The target is the UPF0310 protein MTUNDRAET4_1527 from Hyphomicrobiales.

Target sequence: MTRYWIGVASRDHVKAAETGGFCQFCHGREARVRKLSAGDGVVYYSPRERMGEGALIRAFTAIGRVRPGTACHAEQSGCFHPWRRDIDYQPTKEAPITPLLGQLSFSRENQNWGWLMRQGFFEITQADFDTIAIAMEYRFPSQQSINSQTNGAIPTEIG

Starting minibinder: MSIPERILEKLSAKGIIPADYSDLREELERAMRSPSALFEFLARVADRRSPESEGAFEFLRFLDYMAFFHPGASLEEFVRKVLKYLSQ

Co-folded model of the target and the binder:
């Protein structure tokens, strides 16, 4: 069963991770990254442009699907080796969270939704992922079903 | 004030460690032998507090930022960036 997740990082971190095609969690605990399964939906929320400074962003800034494979330790020279998982990011519009707060199940009757964001990584419902994805103009893979174009029916425009 | 004490005082002020942090000085002093050891100490104490503290959770995100953008930081560089962050 496909699961859906929010990760939290500054916008500059998210943009670099998007360019690199992965997500990363600083605690180094494999357990968080190991919860991700291929095909899972991941969306990043960014409170600010940079860590501890810069403009308030308060927006969903990247969205994608977990690629096949497993979590890996970043294998590079240096002293900090975080855990990473490859993500197939889709180029999308950023979406401010404020207009969505009344629609999302984790926030619409919960004024403590900021606590979830402070955790930096948490599971959400498919309905919440879809709400965010629509706001970000994410193109859903299943909406390109070949069957919709080849059923032999003549489309009728209404409107 | 020594660098370890400055770090502990600022961590406590941000709610990243308990107000009574007397047990942490020796552990931090041992950890200040390398960037890796310091990173693991800071991540561990912040993770322990993060369910109860916005400051601890934000600090974990700072540590992820450090690991992402400064993976080869020297101990001196890492300490300087930690103290700068904690002084905001």
């Amino acid at each position: 069963m496909t699961r859906y997740w929010i990760g939290v990082a500054s916008r500059d971190h998210v943009k670099a991770a998007e360019t690199g095609g992965f997500c990363q969690f600083c605690h180094g605990r494999e357990a968080r990254v190991r919860k991700l399964s291929a095909g899972d939906g991941v969306v990043y929320y960014s409170p600010r442009e940079r860590m501890g400074e810069g403009a308030l962003i308060r927006a969903f800034t990247a969205i994608g699907r977990v690629r096949p494979g497993t979590a890996c330790h970043a294998e590079q020279s240096g002293c900090f080796h975080p855990w990473r998982r490859d993500i197939d990011y889709q180029p999308t519009k950023e979406a401010p969270i404020t207009p969505l707060l009344g629609q999302l199940s984790f926030s619409r009757e919960n004024q403590n939704w900021g606590w979830l964001m402070r955790q930096g990584f948490f599971e959400i419902t498919q309905a919440d992922f879809d709400t965010i994805a629509i706001a970000m103009e994410y193109r859903f893979p299943s909406q390109q079903s070949i069957n919709s174009q080849t059923n032999g029916a003549i489309p009728t425009e209404i409107g | 004030m020594s660098i370890p004490e400055r770090i502990l005082e600022k961590l406590s002020a941000k709610g990243i460690i308990p107000a009574d942090y007397s047990d942490l000085r020796e552990e931090l002093e041992r950890a200040m032998r390398s960037p890796s050891a310091l990173f693991e100490f800071l991540a561990r104490v912040a993770d322990r507090r993060s369910p109860e503290s916005e400051g601890a959770f934000e600090f974990l995100r700072f540590l992820d930022y450090m690991a992402f953008f400064h993976p080869g930081a020297s101990l001196e560089e890492f300490v300087r960036k930690v103290l700068k962050y904690l002084s905001q």

All structures and binding effects described here are computed predictions, not measurements.

Q: In trial 1, how does the starting binder, the initial reference, respond to S50A+E54Y+A67Y?

A: It comes out behind in the prediction. In the reference, binder S50 has no steady contact, E54 lies against target R118, and A67 fits against target F80 and P82. Tyrosine may crowd that spot, but the variant cannot be placed reliably, so the cause is uncertain.

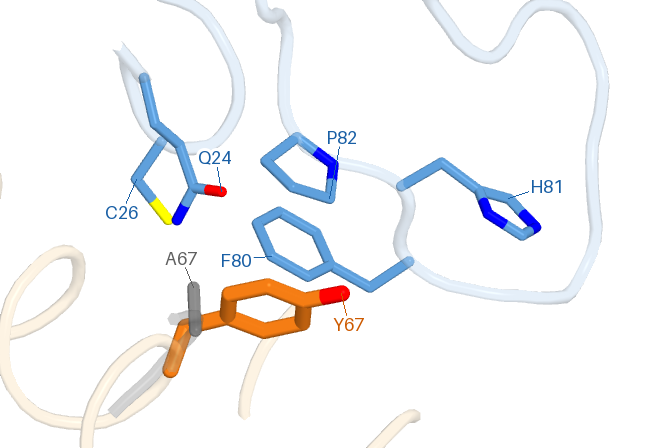
A67Y near target F80 and P82, with the old side chain gray, the new one orange and target residues blue. These views use one predicted model apiece and draw its polar contacts as dashes; some don't hold up in repeat predictions, and the text doesn't count them.

Q: What does F39L+F57Y+F68Q do in trial 2?

A: It is expected to hurt badly. Binder F39, in helix 3, meets target F80. In helix 4, F57 covers target M117, R118 and Q119, and F68 covers target H13, A16, A17, F22 and Q24. No dependable pose emerges, perhaps because these sites need nonpolar bulk.

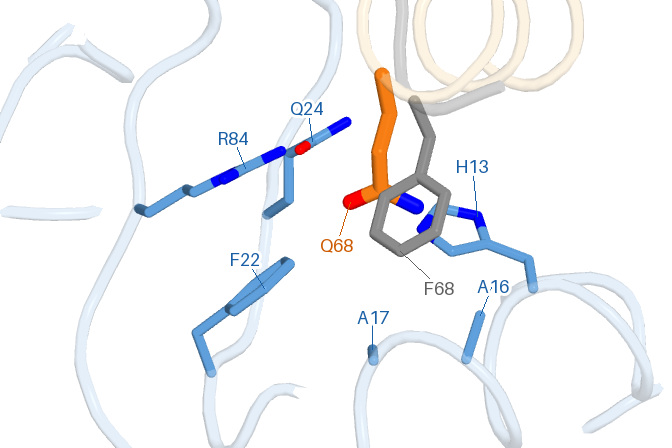
F68Q, overlaid on the earlier pose, near target H13, A16 and F22.

Q: How does P35V+Y65K+M66Q fare in trial 3?

A: It is less likely to bind, by the model. Binder P35 and M66 both rest on target F80, while Y65 hydrogen-bonds to target D12 and touches target M51. Glutamine may suit an aromatic neighbor less than methionine does, but the new contacts are unresolved.

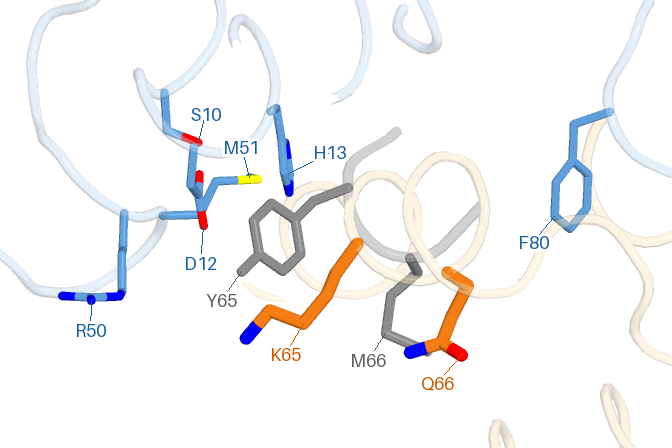
Y65K+M66Q near target D12, M51 and F80.

Q: Trial 4 makes E52M+F57R. What follows?

A: The pair is predicted to destabilize the complex. Binder E52 has no lasting contact, whereas replacing F57 could put a positive charge beside target R118. Repulsion is only a guess, since the binder's position is uncertain.

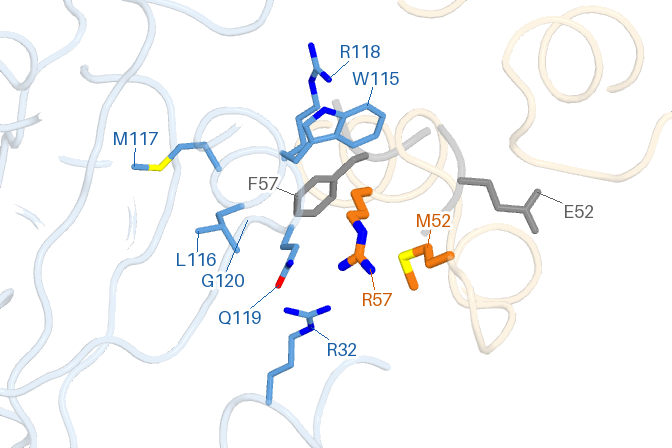
E52M+F57R near target M117, R118 and Q119.

Q: What about S36D+D47E, both in helix 3, in trial 5?

A: These changes are expected to hurt. Binder S36 hydrogen-bonds to the backbone of target C79, and D47 forms a salt bridge with target R32. Aspartate cannot donate a hydrogen bond as serine can, which might matter, though no trustworthy pose confirms it.

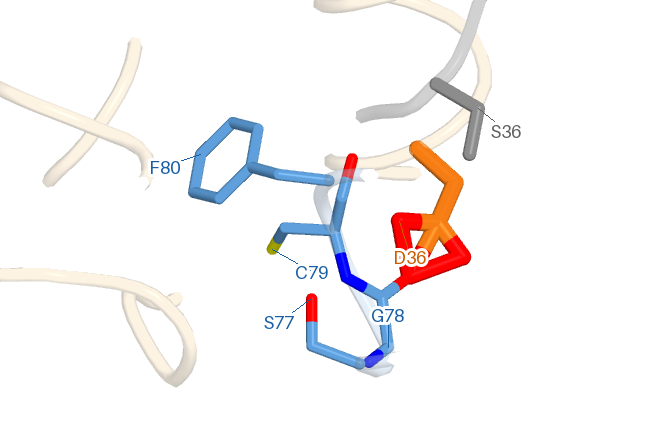
S36D near target C79 and F80.

Q: Where does R61L+F68G land in trial 6?

A: It falls behind in the prediction, with no clear docking arrangement. Binder R61 lies against target V8 and M51. Glycine removes the side chain covering the target patch around F22 and also tends to weaken helices, so the result says little about leucine at 61.

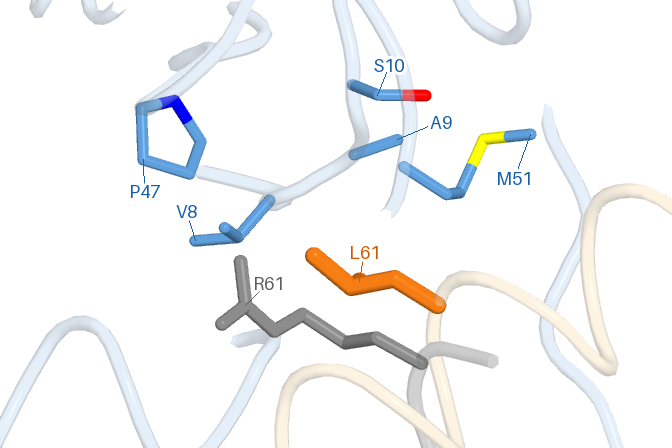
R61L near target V8 and M51.

Q: Trial 7 introduces L63N+A73R. What is the effect?

A: Binding is less likely, by the model. Binder L63 only grazes target C26, while A73, in a loop, sits against target F80. Both sites become polar, plausibly a poor match for these neighbors, but the variant's placement is unreliable.

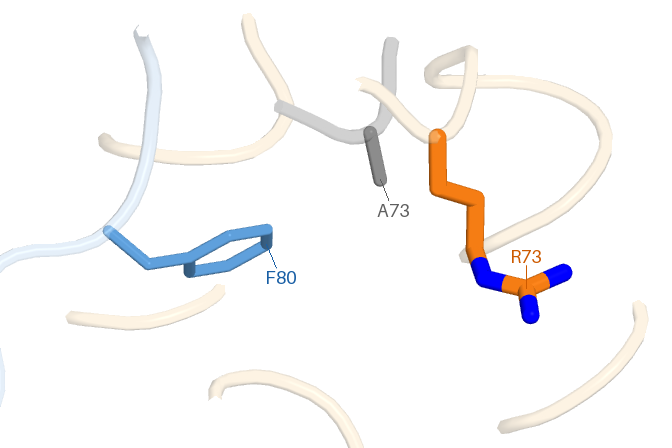
A73R beside target F80.

Q: How does A43H+F57E+D64I compare in trial 8?

A: It is predicted to destabilize the complex severely, and no pose is convincing. Binder A43 just brushes target H27. D64 hydrogen-bonds through its side chain to the backbone of target C26, which isoleucine cannot do. Position 57 again loses phenylalanine, here for an acid, suggesting that more than charge matters there.

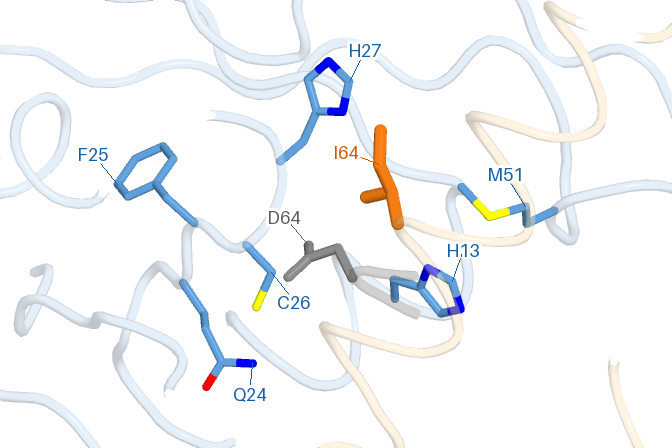
D64I near target Q24, C26 and H27.

Q: What happens with P51E+Y65D in trial 9?

A: The pair is expected to hurt. Binder P51 has minimal contact with target W115. Replacing Y65 exchanges a hydrogen-bond partner of target D12 for another acid, which could be unfavorable in this setting, but the new geometry is unknown.

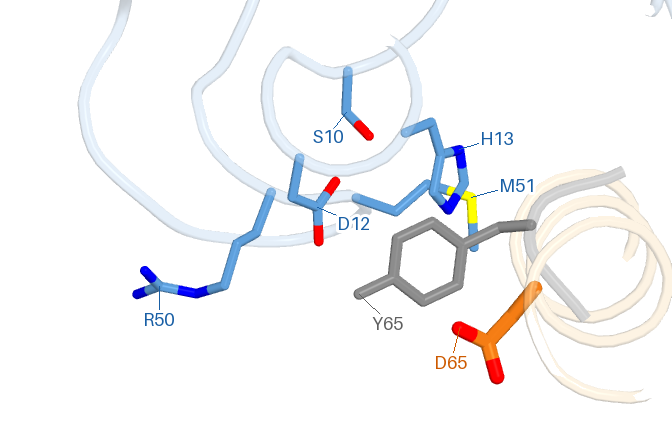
Y65D near target S10, D12 and M51.

Q: Trial 10 combines S50R+F68M+A73I. How does it do?

A: It comes out far ahead in the prediction and becomes the reference. Binder M68 keeps the target contacts H13, A16, A17 and F22, losing Q24, and I73 offers target F80 a larger nonpolar side chain. Flexible methionine and bulkier isoleucine may fit better. However, binder R50 approaches the like-charged target R32, and binder P35 leaves target F80, so the contacts do not fully explain the gain.

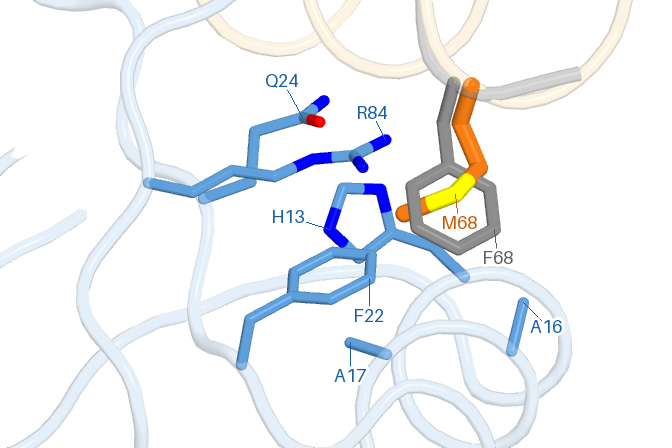
F68M near target H13, A16, A17 and F22.

Q: What does E54W+P71F do to this reference in trial 11?

A: It is much less likely to bind, by the model. Binder E54 touches target W115 and forms a salt bridge with target R118, impossible for tryptophan. P71 makes a backbone hydrogen bond with target C79, perhaps aided by proline's rigidity. The variant has no reliable pose.

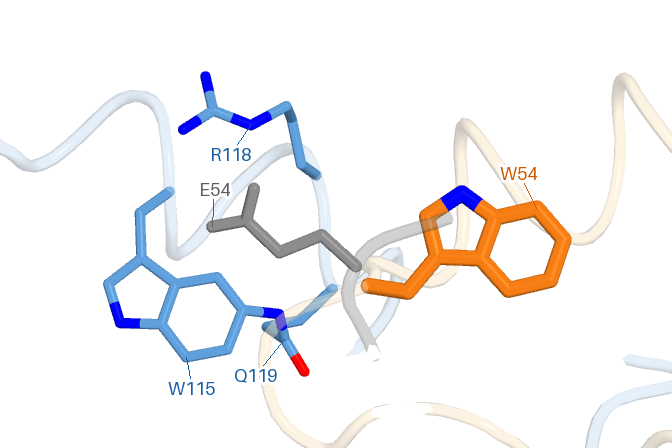
E54W, overlaid on the earlier pose, near target W115 and R118.

Q: And E58A+P71F in trial 12?

A: This is expected to hurt greatly, again leaving the placement uncertain. Alanine cannot keep binder E58's salt bridge with target R118. P71F is a suspect in both trials, but each also removes an acid paired with that arginine.

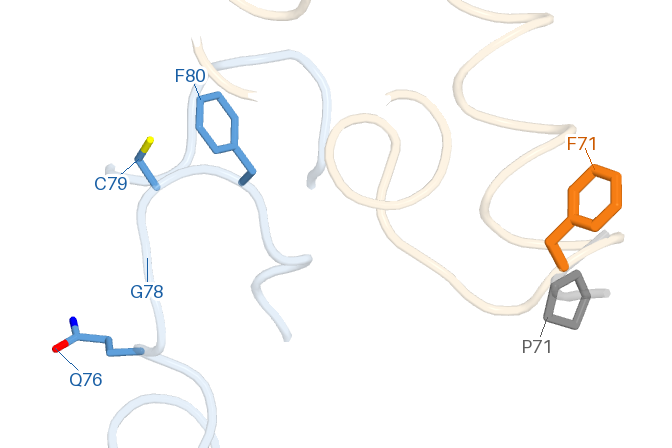
P71F near target C79 and F80.

Q: How does D47E+Y65D fare in trial 13?

A: It comes out far behind in the prediction. Binder residue 47 goes from skimming target H27 and G28 to a salt bridge with target R29. Yet D65 sits close to target D12, replacing tyrosine's hydrogen bond with probable repulsion. Binder E58, D64 and A67 also lose contacts with target R118, Q24 and P82, respectively.

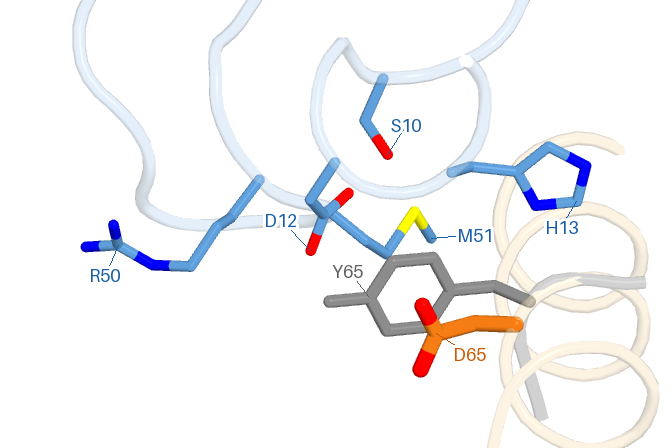
Y65D near target D12 and M51.

Q: Trial 14 makes A37S+G72N. What results?

A: The pair is predicted to stabilize the complex and is carried forward. Binder residue 37 has no steady contact either way. N72 now lightly touches target S77, G78 and C79, and binder P35 regains target F80. These modest differences do not clearly account for the improvement.

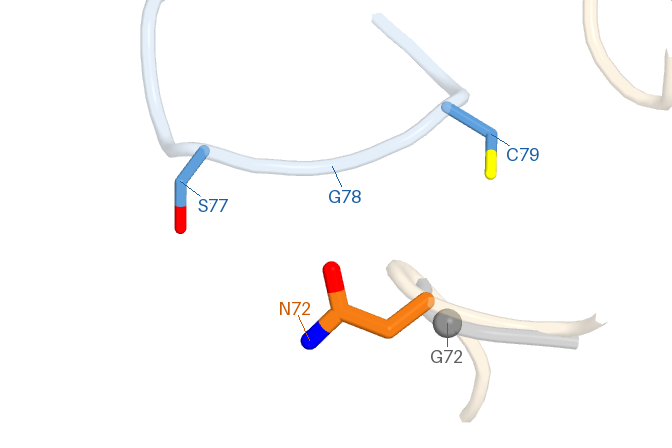
G72N near target S77, G78 and C79.

Q: What does R61L+Y65D do in trial 15?

A: It is expected to help greatly and gives the new reference. Binder L61 retains target V8 and M51 and adds target P47, a nonpolar cluster suited to leucine. D65 hydrogen-bonds to target S10 and the backbone of target M51, rather than facing target D12. Binder R50 and P51 gain hydrogen bonds to target R118, while binder E54 loses its salt bridge there and its contact with target W115, and binder F57 leaves target Q119.

Both changes appeared earlier in losing combinations. Leucine may let the helix settle where aspartate finds better partners, though the background has changed too.

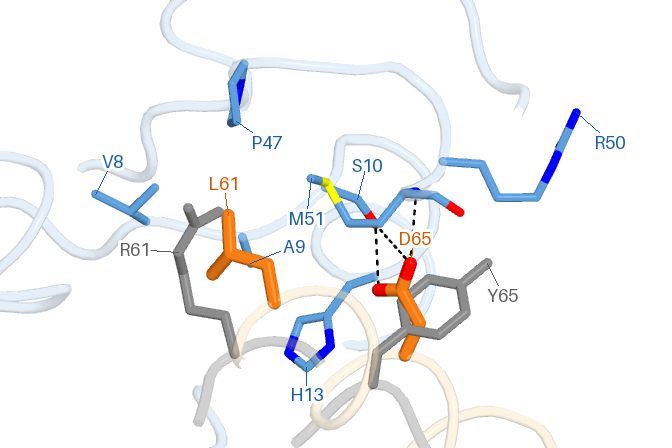
R61L+Y65D near target V8, S10, P47 and M51.

Q: How about S36N+F39D+K84M in trial 16?

A: The model makes binding far less likely. Binder residue 36 loses its hydrogen bond to target C79 and only grazes target H81. D39 hydrogen-bonds to that histidine's backbone but gives up phenylalanine's packing on target C26 and F80, probably a poor trade. Binder residue 84 has no steady contact, while binder R50 and Y85 lose packing on target R118 and M51, respectively.

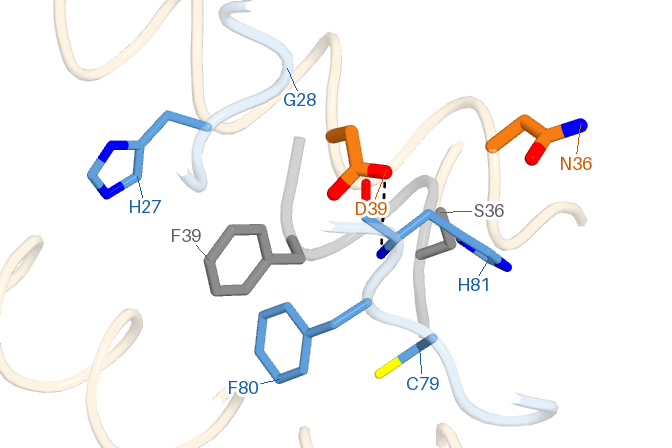
S36N+F39D near target C79, F80 and H81, with the old binder overlaid on the new pose.

Q: What is the effect of R50A+F69L+K84E in trial 17?

A: The prediction is about level, so the reference stays. Binder A50 loses the hydrogen bond and most contact with target R118, but avoids a like charge near target R29. L69 keeps target D12 while losing target H13 and A16. Binder residue 84 still has no steady contact, and D65 gains packing on target M51. Gains and losses may cancel.

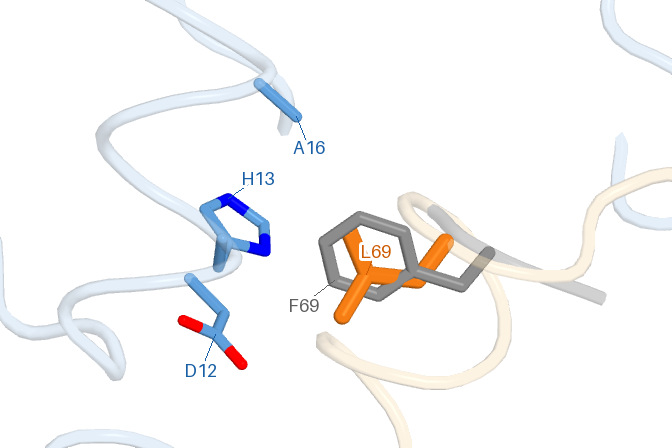
F69L near target D12, H13 and A16.

Q: Which design is best overall?

A: The trial 15 design, carrying A37S+S50R+R61L+Y65D+F68M+G72N+A73I, comes out far ahead of the start in the prediction and has a confidently modelled interface.

Final sequence: MSIPERILEKLSAKGIIPADYSDLREELERAMRSPSSLFEFLARVADRRRPESEGAFEFLLFLDDMAMFHPNISLEEFVRKVLKYLSQ

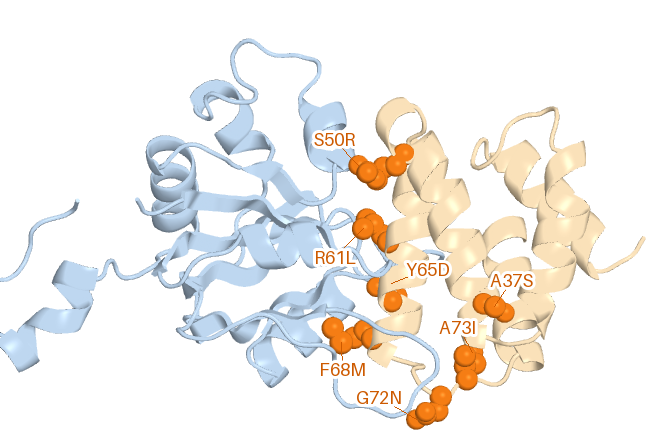
The final complex, with the target pale blue, the binder pale orange and the changed side chains as orange spheres.

Q: What does this target want from a binder?

A: The predictions favor nonpolar side chains at several sites, though no change was tested alone. Binder F57 covers target V8, M117 and R118, L61 meets target V8, P47 and M51, and M68 covers the target patch of H13, A16, A17 and F22. Binder F39, A67, I73 and F78 surround target F80.

They also favor hydrogen bonds to target C79 from binder S36 and the P71 backbone. Aspartate at binder position 65 is favored in the design with L61, where it reaches target S10 and the M51 backbone. Binder R50 and P51 engage target R118, although R50 and F69 can be replaced with little predicted cost in the combination tried.

The predictions argue against replacing binder F57 or P71, putting glycine or glutamine at 68, adding charge at 39 or 73, and leaving an acid facing target D12.